User: How does a small helical binder hold a surface where greasy side chains, which favor burial, sit beside acidic and polar groups, which favor water? The site is on nucleoside 2-deoxyribosyltransferase from Pseudomonadota.

Target: MSAPRIYLAGPMVFYPDPEAVFAQMKAICLSFGMEGVSPLENQIGLEGLAPDRALLERIVRADMGLMDTLDGGLFCLDGFRRSPEMDAGTAFEVGHMRALRKPIAGWTRDPRHYTAKVADHFKVSSLPLTAASRGATGGTSGTTREPDGMLVHSEGCLQNAMIDLGIATSGGLVFSDPDWEIAFSDAAGHLVRRFRA

Starting 80-residue minibinder: SMTLQELVDLIKDLAKEFLSEADYEAKIAFLKYLRERADAVIRAIREGSGGTQAEIDEEESRVRKLIIRLLSFVSERIAE

Predicted complex (target, then binder):
């Protein structure tokens, strides 16, 4: 049986040196007996083409097709562009691979709960609780809202609950460590066990 | 005595010599062996009776980082 081929998803494609980052991730995957596959591999032969809508459509189709051929995925849930929200493209890909019923796992450098990430975005120390949950939580936990009253939700998750618990209800897990190599390695080590069973 | 980083550097040098002569299957078997030994070291740290849980966690994290870098170095040589 050949090594499982694992999609490497995240905002790393936008980093100044994405090839170096993906090379490190591939090396970690191989150390667990998996072949890491980056989305950059779909862009061979597209260099020098005009950056227009047609090219973007081709890239999207290629990335979707690539995931269809792979065995599983490792997804970065880091906040993107100084936002509490992860990269939307990566979130879409989580949903796609989950729908294909393939093994997935997430990793992040930010171990804070999602509600803390939102509070930091609004530059406040805490978020107000909803009036309906205040007494039941005793001031500890409950449904929170932004300073403008919009519900935050996803209490206890590291990212939006649809992503975090979408991974969990598929049999995956989300791992966190401020050191990306440790967080990613934990996710990879968990994921490979899904193929050994 | 040799520091932990100096030991890792020595292992890298020895691995280069082995990897330059081994076929792909032998390289992969070597990598699997190193992973097995590394996992055993981490288990020994977790099961050791030295220090507080915080001290054990910190030692584990530091050693895991060195292991990740060592195994990644070997993986890169196999991919060449």
């Amino acid at each position: 049986m050949s090594a499982p081929r694992i999609y490497l998803a995240g905002p790393m494609v936008f980093y100044p040196d994405p090839e170096a980052v993906f090379a490190q991730m591939k090396a970690i995957c191989l150390s667990f007996g998996m072949e890491g596959v980056s989305p950059l591999e779909n862009q061979i032969g597209l260099e020098g083409l005009a950056p227009d809508r047609a090219l973007l459509e081709r890239i999207v189709r290629a990335d979707m097709g690539l995931m269809d051929t792979l065995d599983g995925g490792l997804f970065c849930l880091d906040g993107f562009r100084r936002s509490p929200e992860m990269d939307a493209g990566t979130a879409f890909e989580v949903g796609h691979m989950r729908a294909l019923r393939k093994p997935i796992a997430g990793w992040t450098r930010d171990p804070r709960h999602y509600t803390a990430k939102v509070a930091d975005h609004f530059k406040v120390s805490s978020l107000p609780l909803t009036a309906a949950s205040r007494g039941a939580t005793g001031g500890t936990s409950g449904t929170t809202r932004e300073p403008d009253g919009m519900l935050v939700h996803s209490e206890g998750c590291l990212q939006n609950a649809m992503i975090d618990l979408g991974i969990a209800t598929s049999g995956g897990l989300v791992f966190s460590d401020p050191d990306w190599e440790i967080a990613f390695s934990d996710a990879a080590g968990h994921l490979v066990r899904r193929f050994r069973a | 005595s040799m520091t932990l980083q100096e030991l890792v550097d020595l292992i890298k040098d020895l691995a280069k010599e082995f990897l330059s002569e081994a076929d792909y299957e032998a390289k992969i078997a070597f990598l699997k062996y190193l992973r097995e030994r590394a996992d055993a070291v981490i288990r020994a740290i977790r099961e050791g009776s030295g220090g507080t849980q915080a001290e054990i966690d910190e030692e584990e994290s530091r050693v895991r980082k060195l292991i990740i870098r060592l195994l990644s170095f070997v993986s890169e040589r196999i991919a060449e």

Advisor: It has to cover the hydrocarbon while leaving polar groups a partner or access to water. All structures and binding changes here are computed predictions, not measurements.

Initially, the binder's second helix brings Leu31 and Arg35 to the target's Leu30–Phe32 stretch. Its third helix sets Ile68 against target Ile28 and Ile182, lays Leu71, Ser75 and Ile78 along target Ala27–Ser31, and pairs Arg64, Lys65 and Arg69 with acidic target residues.

User: Could you check whether p.Ser61Lys, in the binder's third helix, gives the target a stronger predicted partner?

Advisor: Yes, a stronger partner is predicted. Binder Ser61 only grazes target Ile182, whereas the longer, positive lysine rests against it and forms a salt bridge with target Asp177, which plausibly explains the gain. Binder Arg64 also gains packing with target Ile182, while binder Lys65 loses its packing with target Glu181. The edit is kept.

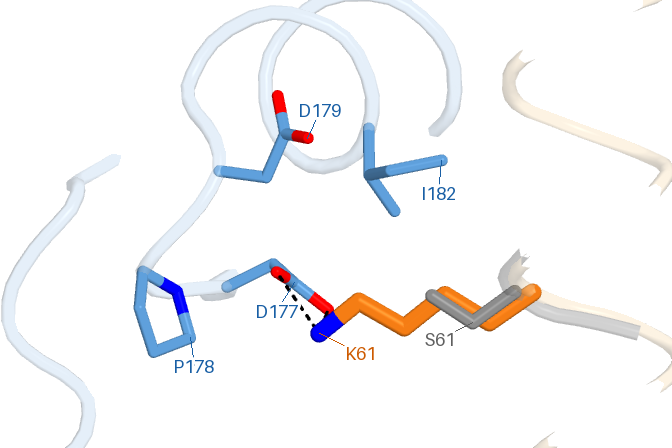
The p.Ser61Lys edit near target Asp177 and Ile182, with the old side chain gray, the new one orange and target residues blue. Here and below, any dashes link polar atoms that lie close in one sampled model; the text counts only contacts that most of the models share.

User: True or false: p.Ile78Met, late in the third helix, strengthens modelled binding.

Advisor: False; predicted binding gets much weaker. Both side chains lie against target Leu30, so the contacts don't explain the drop. Perhaps branched isoleucine fits more snugly than flexible methionine.

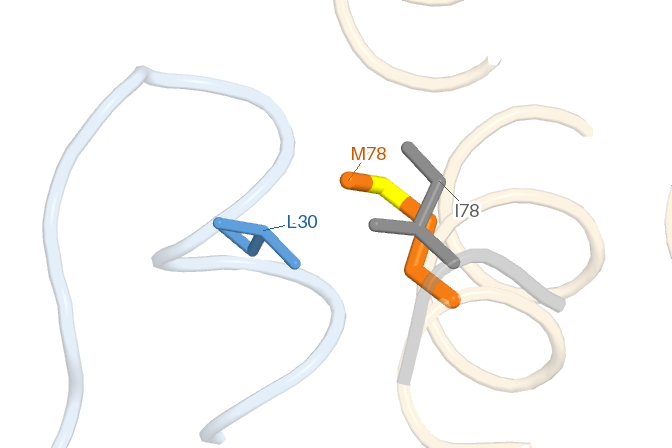
The p.Ile78Met edit beside target Leu30.

User: Does p.Glu76Ala, in the same helix, enhance predicted binding?

Advisor: No, computed binding is about the same. Glutamate and alanine both merely brush target Ala27, so trimming the side chain changes little at the interface. The edit is not kept.

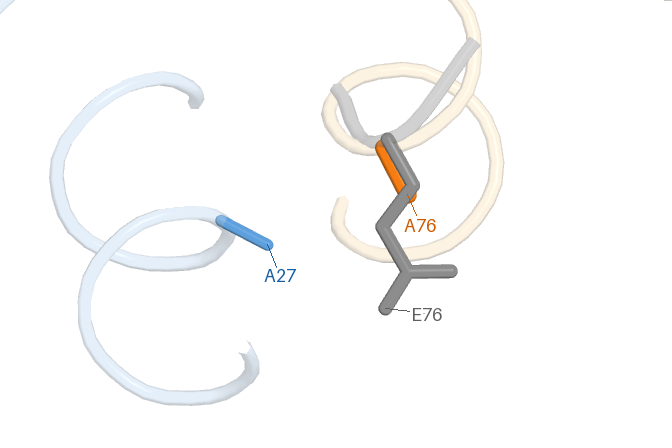
The p.Glu76Ala edit beside target Ala27.

User: What would you anticipate from p.Arg35Leu together with p.Arg69Pro?

Advisor: A large predicted decline. Binder Arg35 normally hydrogen-bonds to target Ser31 and leans on target Phe32, while binder Arg69 pairs with target Glu181. The variant cannot be placed reliably, so its contacts are unknown. Neither replacement offers those polar interactions, and proline may disrupt the third helix, but this step cannot apportion blame.

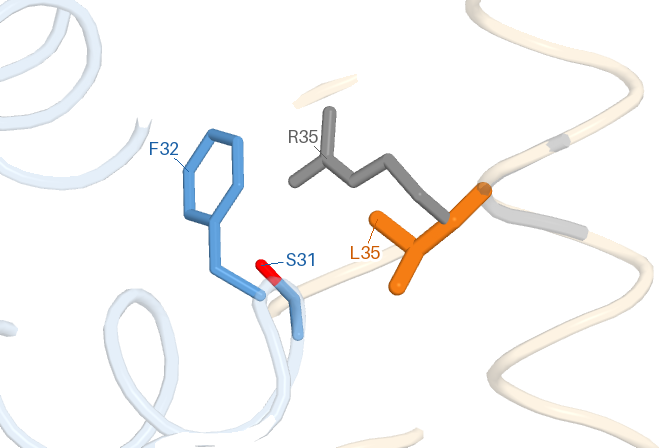
The p.Arg35Leu edit near target Ser31 and Phe32, overlaid on the earlier pose.

User: Would the binder be expected to bind better or worse after p.Arg35Lys and p.Ile78Glu?

Advisor: Much worse, by the prediction, with no dependable bound arrangement. Lysine keeps the charge but lacks arginine's flat, hydrogen-bonding guanidinium, and glutamate brings a charge toward greasy target Leu30. Either could be costly.

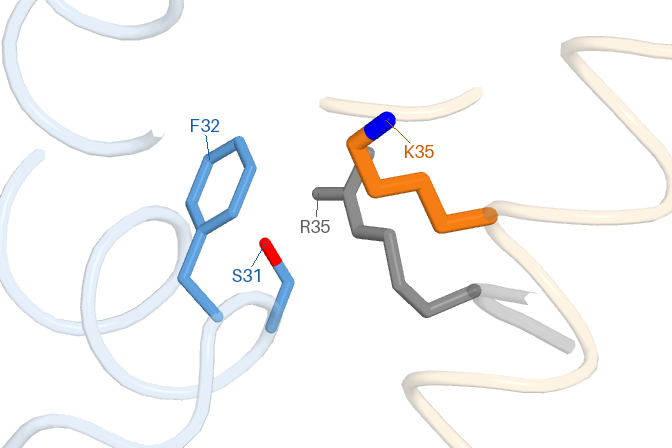
The p.Arg35Lys edit near target Ser31 and Phe32.

User: Can you check whether p.Glu76Lys makes a stronger predicted partner than the best design so far?

Advisor: Yes, it is modelled as stronger. Where glutamate only skims target Ala27, lysine packs against both Ala27 and Gln24 of the target and hydrogen-bonds to the latter. Binder Ser72 gains a hydrogen bond to that glutamine too. Since alanine here makes little difference, the benefit probably comes from what lysine adds rather than from removing the acid. It is carried forward with p.Ser61Lys.

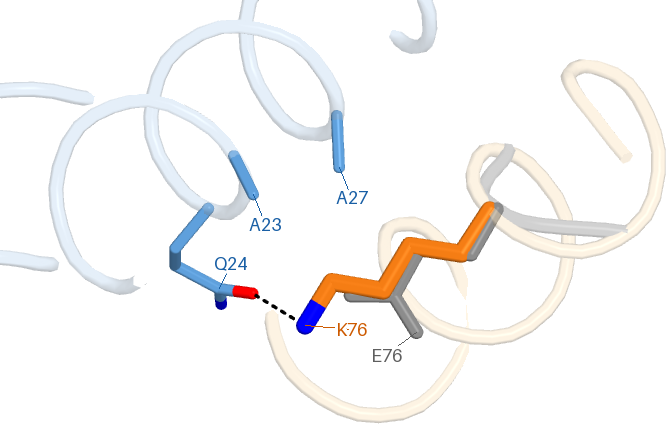
The p.Glu76Lys edit near target Ala23, Gln24 and Ala27.

User: True or false: p.Ser75Leu with p.Arg77Glu, both in the third helix, strengthens computed binding.

Advisor: False; binding is predicted to weaken sharply. Binder Ser75 nestles against target Ala27 and Leu30 and hydrogen-bonds to the alanine's backbone, while binder Arg77 has no lasting target contact. That makes losing the serine the likelier cause, but the edits come together and the variant's placement is uncertain.

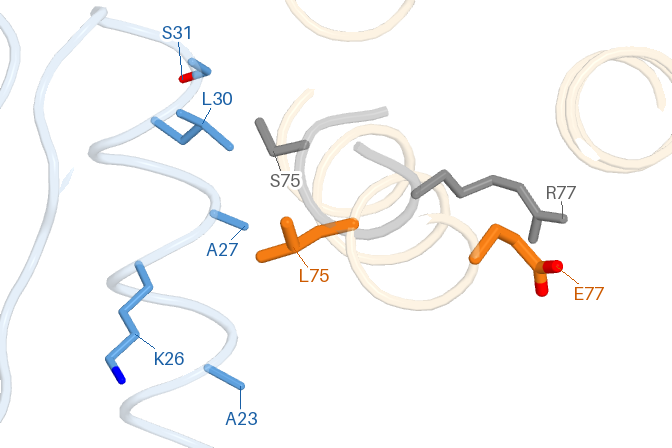
The p.Ser75Leu and p.Arg77Glu edits near target Lys26, Ala27 and Leu30.

User: Does the variant with p.Leu31Met and p.Arg64Ser enhance modelled binding?

Advisor: No, it greatly reduces predicted binding. Binder Leu31 normally covers target Leu30 and Ser31, and binder Arg64 lies against target Ile182 while pairing with target Asp186. Serine cannot form that salt bridge, and methionine may pack differently, but no trustworthy complex emerges and neither edit is isolated.

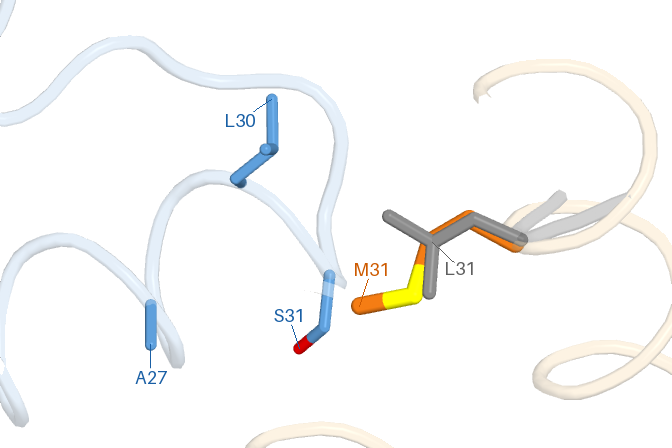
The p.Leu31Met edit near target Leu30 and Ser31, overlaid on the earlier pose.

User: What outcome would you expect from p.Ile68Met?

Advisor: A steep decline in computed binding. Binder Ile68 sits between two target helices, touching Ile28 on one and Glu181, Ile182 and Ser185 on the other. Methionine is also hydrophobic, yet the variant finds no convincing fit, suggesting that shape matters here as well as greasiness.

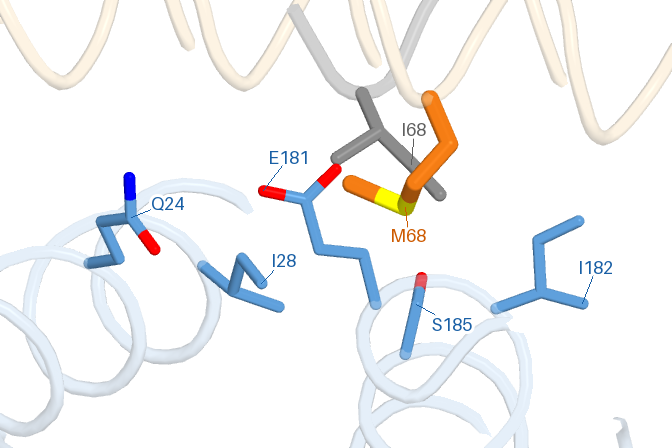
The p.Ile68Met edit among target Ile28, Glu181, Ile182 and Ser185.

User: Is predicted binding better or worse after p.Arg35Asn?

Advisor: Far worse, the model indicates. Asparagine keeps the hydrogen bond to the backbone of target Ser31, but loses arginine's other bond to that serine and its packing against target Phe32. Binder Ser75 gains a bond to the same backbone, apparently without compensating. Arginine's reach seems important.

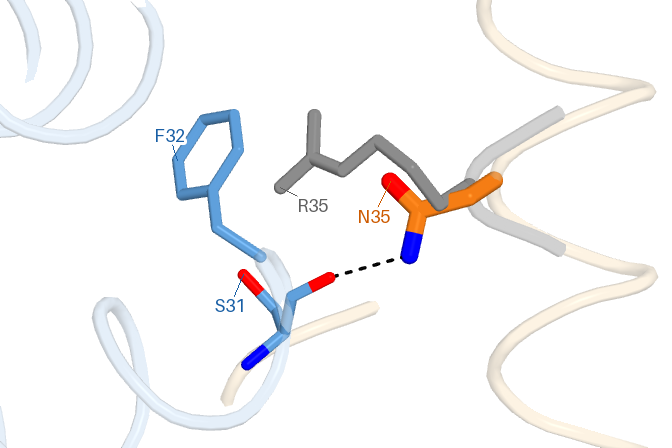
The p.Arg35Asn edit near target Ser31 and Phe32.

User: Could you check whether p.Leu31Met plus p.Ile68Asp yields a stronger modelled partner?

Advisor: No, a far weaker one is predicted, and its contacts cannot be assigned. Replacing binder Ile68 with aspartate would push a carboxylate against target Ile28 and Ile182, where shedding water is expensive. That is a plausible cause, though the methionine near target Leu30 may contribute.

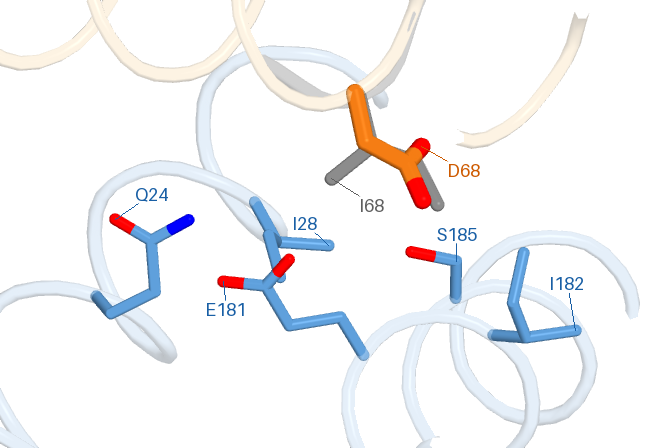
The p.Ile68Asp edit near target Ile28, Glu181 and Ile182, overlaid on the earlier pose.

User: True or false: p.Ile68Val strengthens predicted binding.

Advisor: False; modelled binding gets much weaker, and the docking becomes uncertain. Valine keeps isoleucine's branching but is a carbon shorter, so it may underfill the space between target Ile28 and Ile182. Taken with methionine, this suggests that both size and shape count.

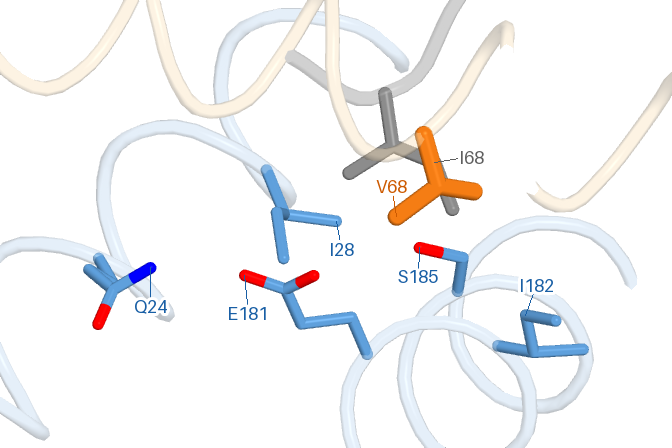
The p.Ile68Val edit among target Ile28, Ile182 and Ser185.

User: Does p.Lys65Thr enhance computed binding?

Advisor: No, it reduces predicted binding greatly. Binder Lys65 rests against target Asp179 and forms salt bridges with both it and target Glu181. The variant has no reliable placement, but short, neutral threonine cannot supply that charge pairing, a likely reason for the loss.

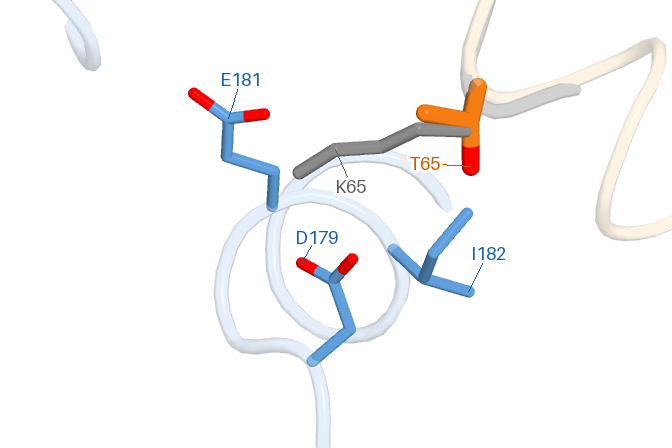
The p.Lys65Thr edit near target Asp179 and Glu181, overlaid on the earlier pose.

User: What would you anticipate for p.Arg64Leu?

Advisor: A large decline in expected binding. Leucine might preserve arginine's packing against target Ile182, but not its salt bridge with target Asp186. Hydrocarbon alone seems insufficient here, although the model cannot say where the leucine ends up.

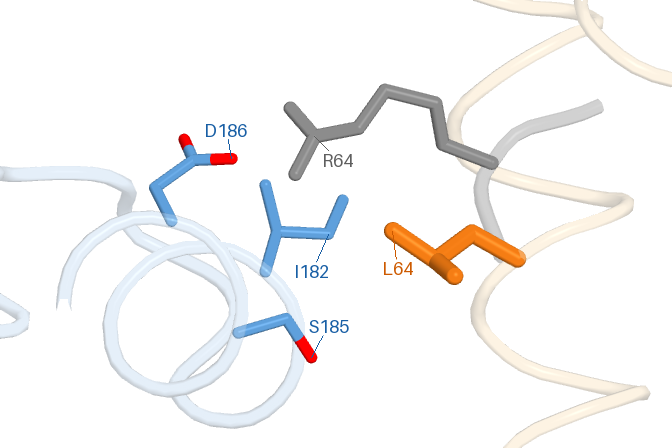
The p.Arg64Leu edit near target Ile182, Ser185 and Asp186.

User: Would modelled binding be better or worse after p.Ser75Leu alone?

Advisor: Much worse, as predicted without the accompanying p.Arg77Glu, so the leucine suffices for a large loss. No clear bound arrangement results. Leucine lacks the hydroxyl for bonding to the backbone of target Ala27, and its bulk probably crowds the close approach between the helices.

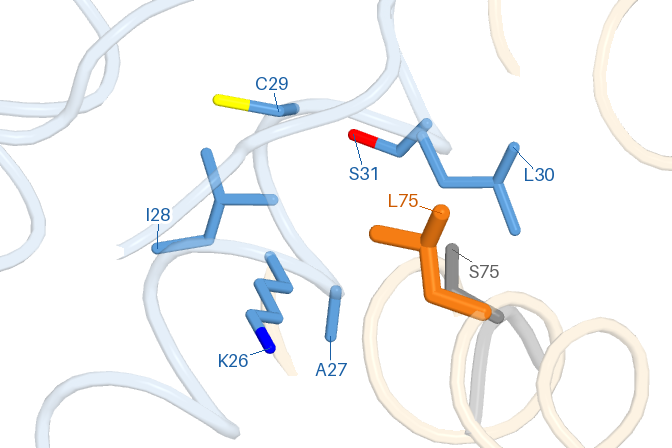
The p.Ser75Leu edit near target Ala27, Leu30 and Ser31, overlaid on the earlier pose.

User: Can you check whether p.Glu80Gln, at the binder's C-terminal tip, gives a stronger predicted partner?

Advisor: No, a roughly equivalent one is predicted. Neither side chain holds a steady contact with the target. Elsewhere, binder Ser75 gains a hydrogen bond to the backbone of target Ser31, and binder Lys61 loses its packing against target Ile182, with little net effect. The edit is not kept.

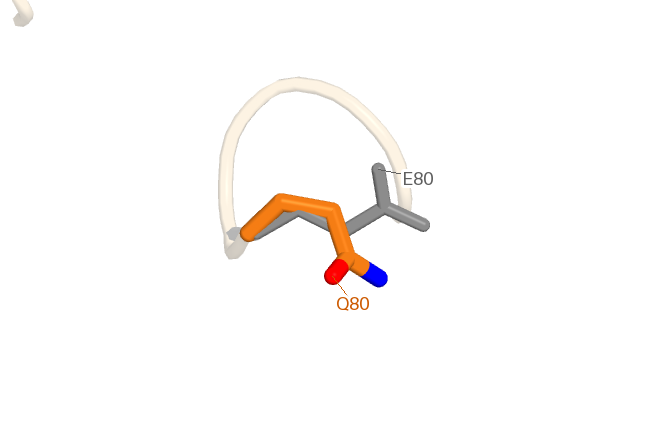
The p.Glu80Gln edit, with no target residue close enough to draw.

User: True or false: p.Leu31Phe with p.Lys61Met strengthens modelled binding.

Advisor: False; computed binding falls steeply, leaving the new contacts unresolved. Methionine cannot keep the salt bridge from binder Lys61 to target Asp177, and phenylalanine may be too bulky against target Leu30 and Ser31. The starting design docks without that bridge, which casts suspicion on the ring, but this step does not separate the edits.

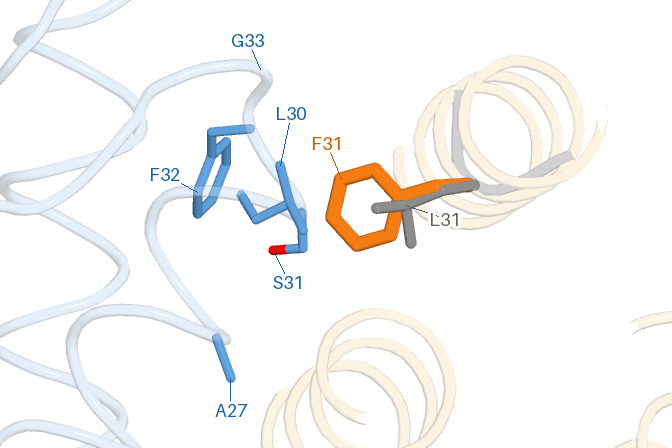
The p.Leu31Phe edit near target Leu30, Ser31 and Phe32, overlaid on the earlier pose.

User: Does combining p.Ile28Met in the binder's second helix with p.Ser72Thr in its third enhance predicted binding?

Advisor: Yes, it enhances binding in the model. Binder Ile28 hardly reaches target Leu30, whereas methionine settles against it. Binder Thr72 gives up serine's hydrogen bond to target Gln24, keeps the contact with target Ala27, and adds packing against target Gln24 and Ile28. Meanwhile, binder Lys65 gains contact with target Ile182, and binder Ile68 loses it with target Ser185. Broader packing may explain the gain, though neither edit can be credited alone. Both are kept.

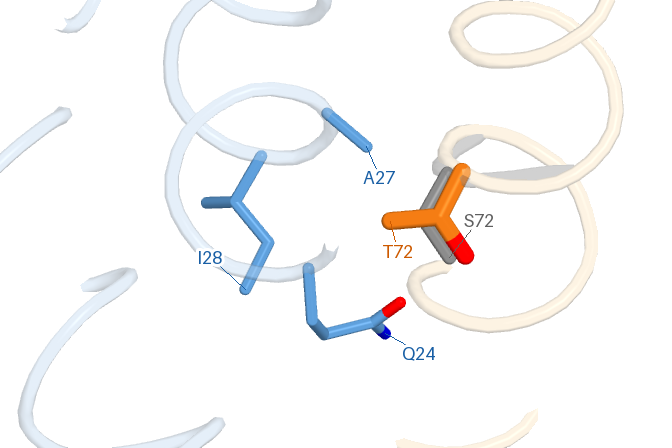
The p.Ser72Thr edit near target Gln24, Ala27 and Ile28.

User: Which design comes out best overall?

Advisor: The one carrying p.Ile28Met, p.Ser61Lys, p.Ser72Thr and p.Glu76Lys. It is predicted to bind far better than the start, with a confidently modelled interface.

Final sequence: SMTLQELVDLIKDLAKEFLSEADYEAKMAFLKYLRERADAVIRAIREGSGGTQAEIDEEEKRVRKLIIRLLTFVSKRIAE

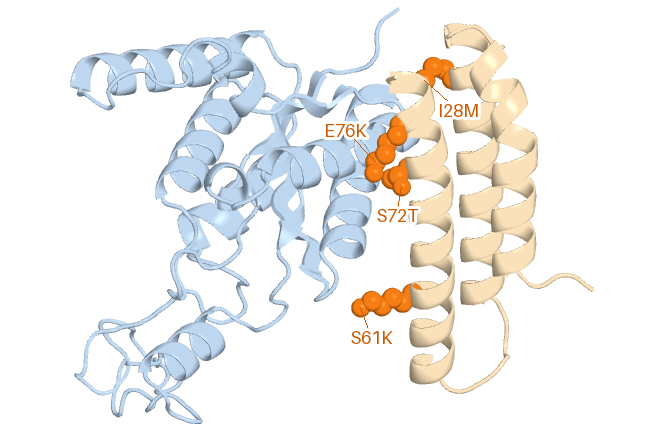
The final complex, with the target pale blue, the binder pale orange and side chains that differ from the start as orange spheres.

User: What does this target want from a binder?

Advisor: The predictions favor closely fitted hydrophobic residues bordered by long, positive side chains. Binder positions 68 and 78 favor isoleucine over the replacements tried. Binder Lys61, Arg64 and Lys65 meet the target's acidic Asp177, Asp186 and Asp179/Glu181, respectively, while also packing against target Ile182. Along the target's Gln24–Phe32 stretch, the model favors a binder with far-reaching Arg35, small, hydrogen-bonding Ser75, Lys76 reaching the glutamine, and Met28 with Thr72 as a pair. Binder Leu31, Arg69 and Leu71 also make contacts, but no step isolates their contributions.

The predictions argue against removing the positive charge at binder position 64 or 65, shortening Arg35, putting bulky leucine at 75, and assuming that one hydrophobic residue can stand in for another at 68 or 78.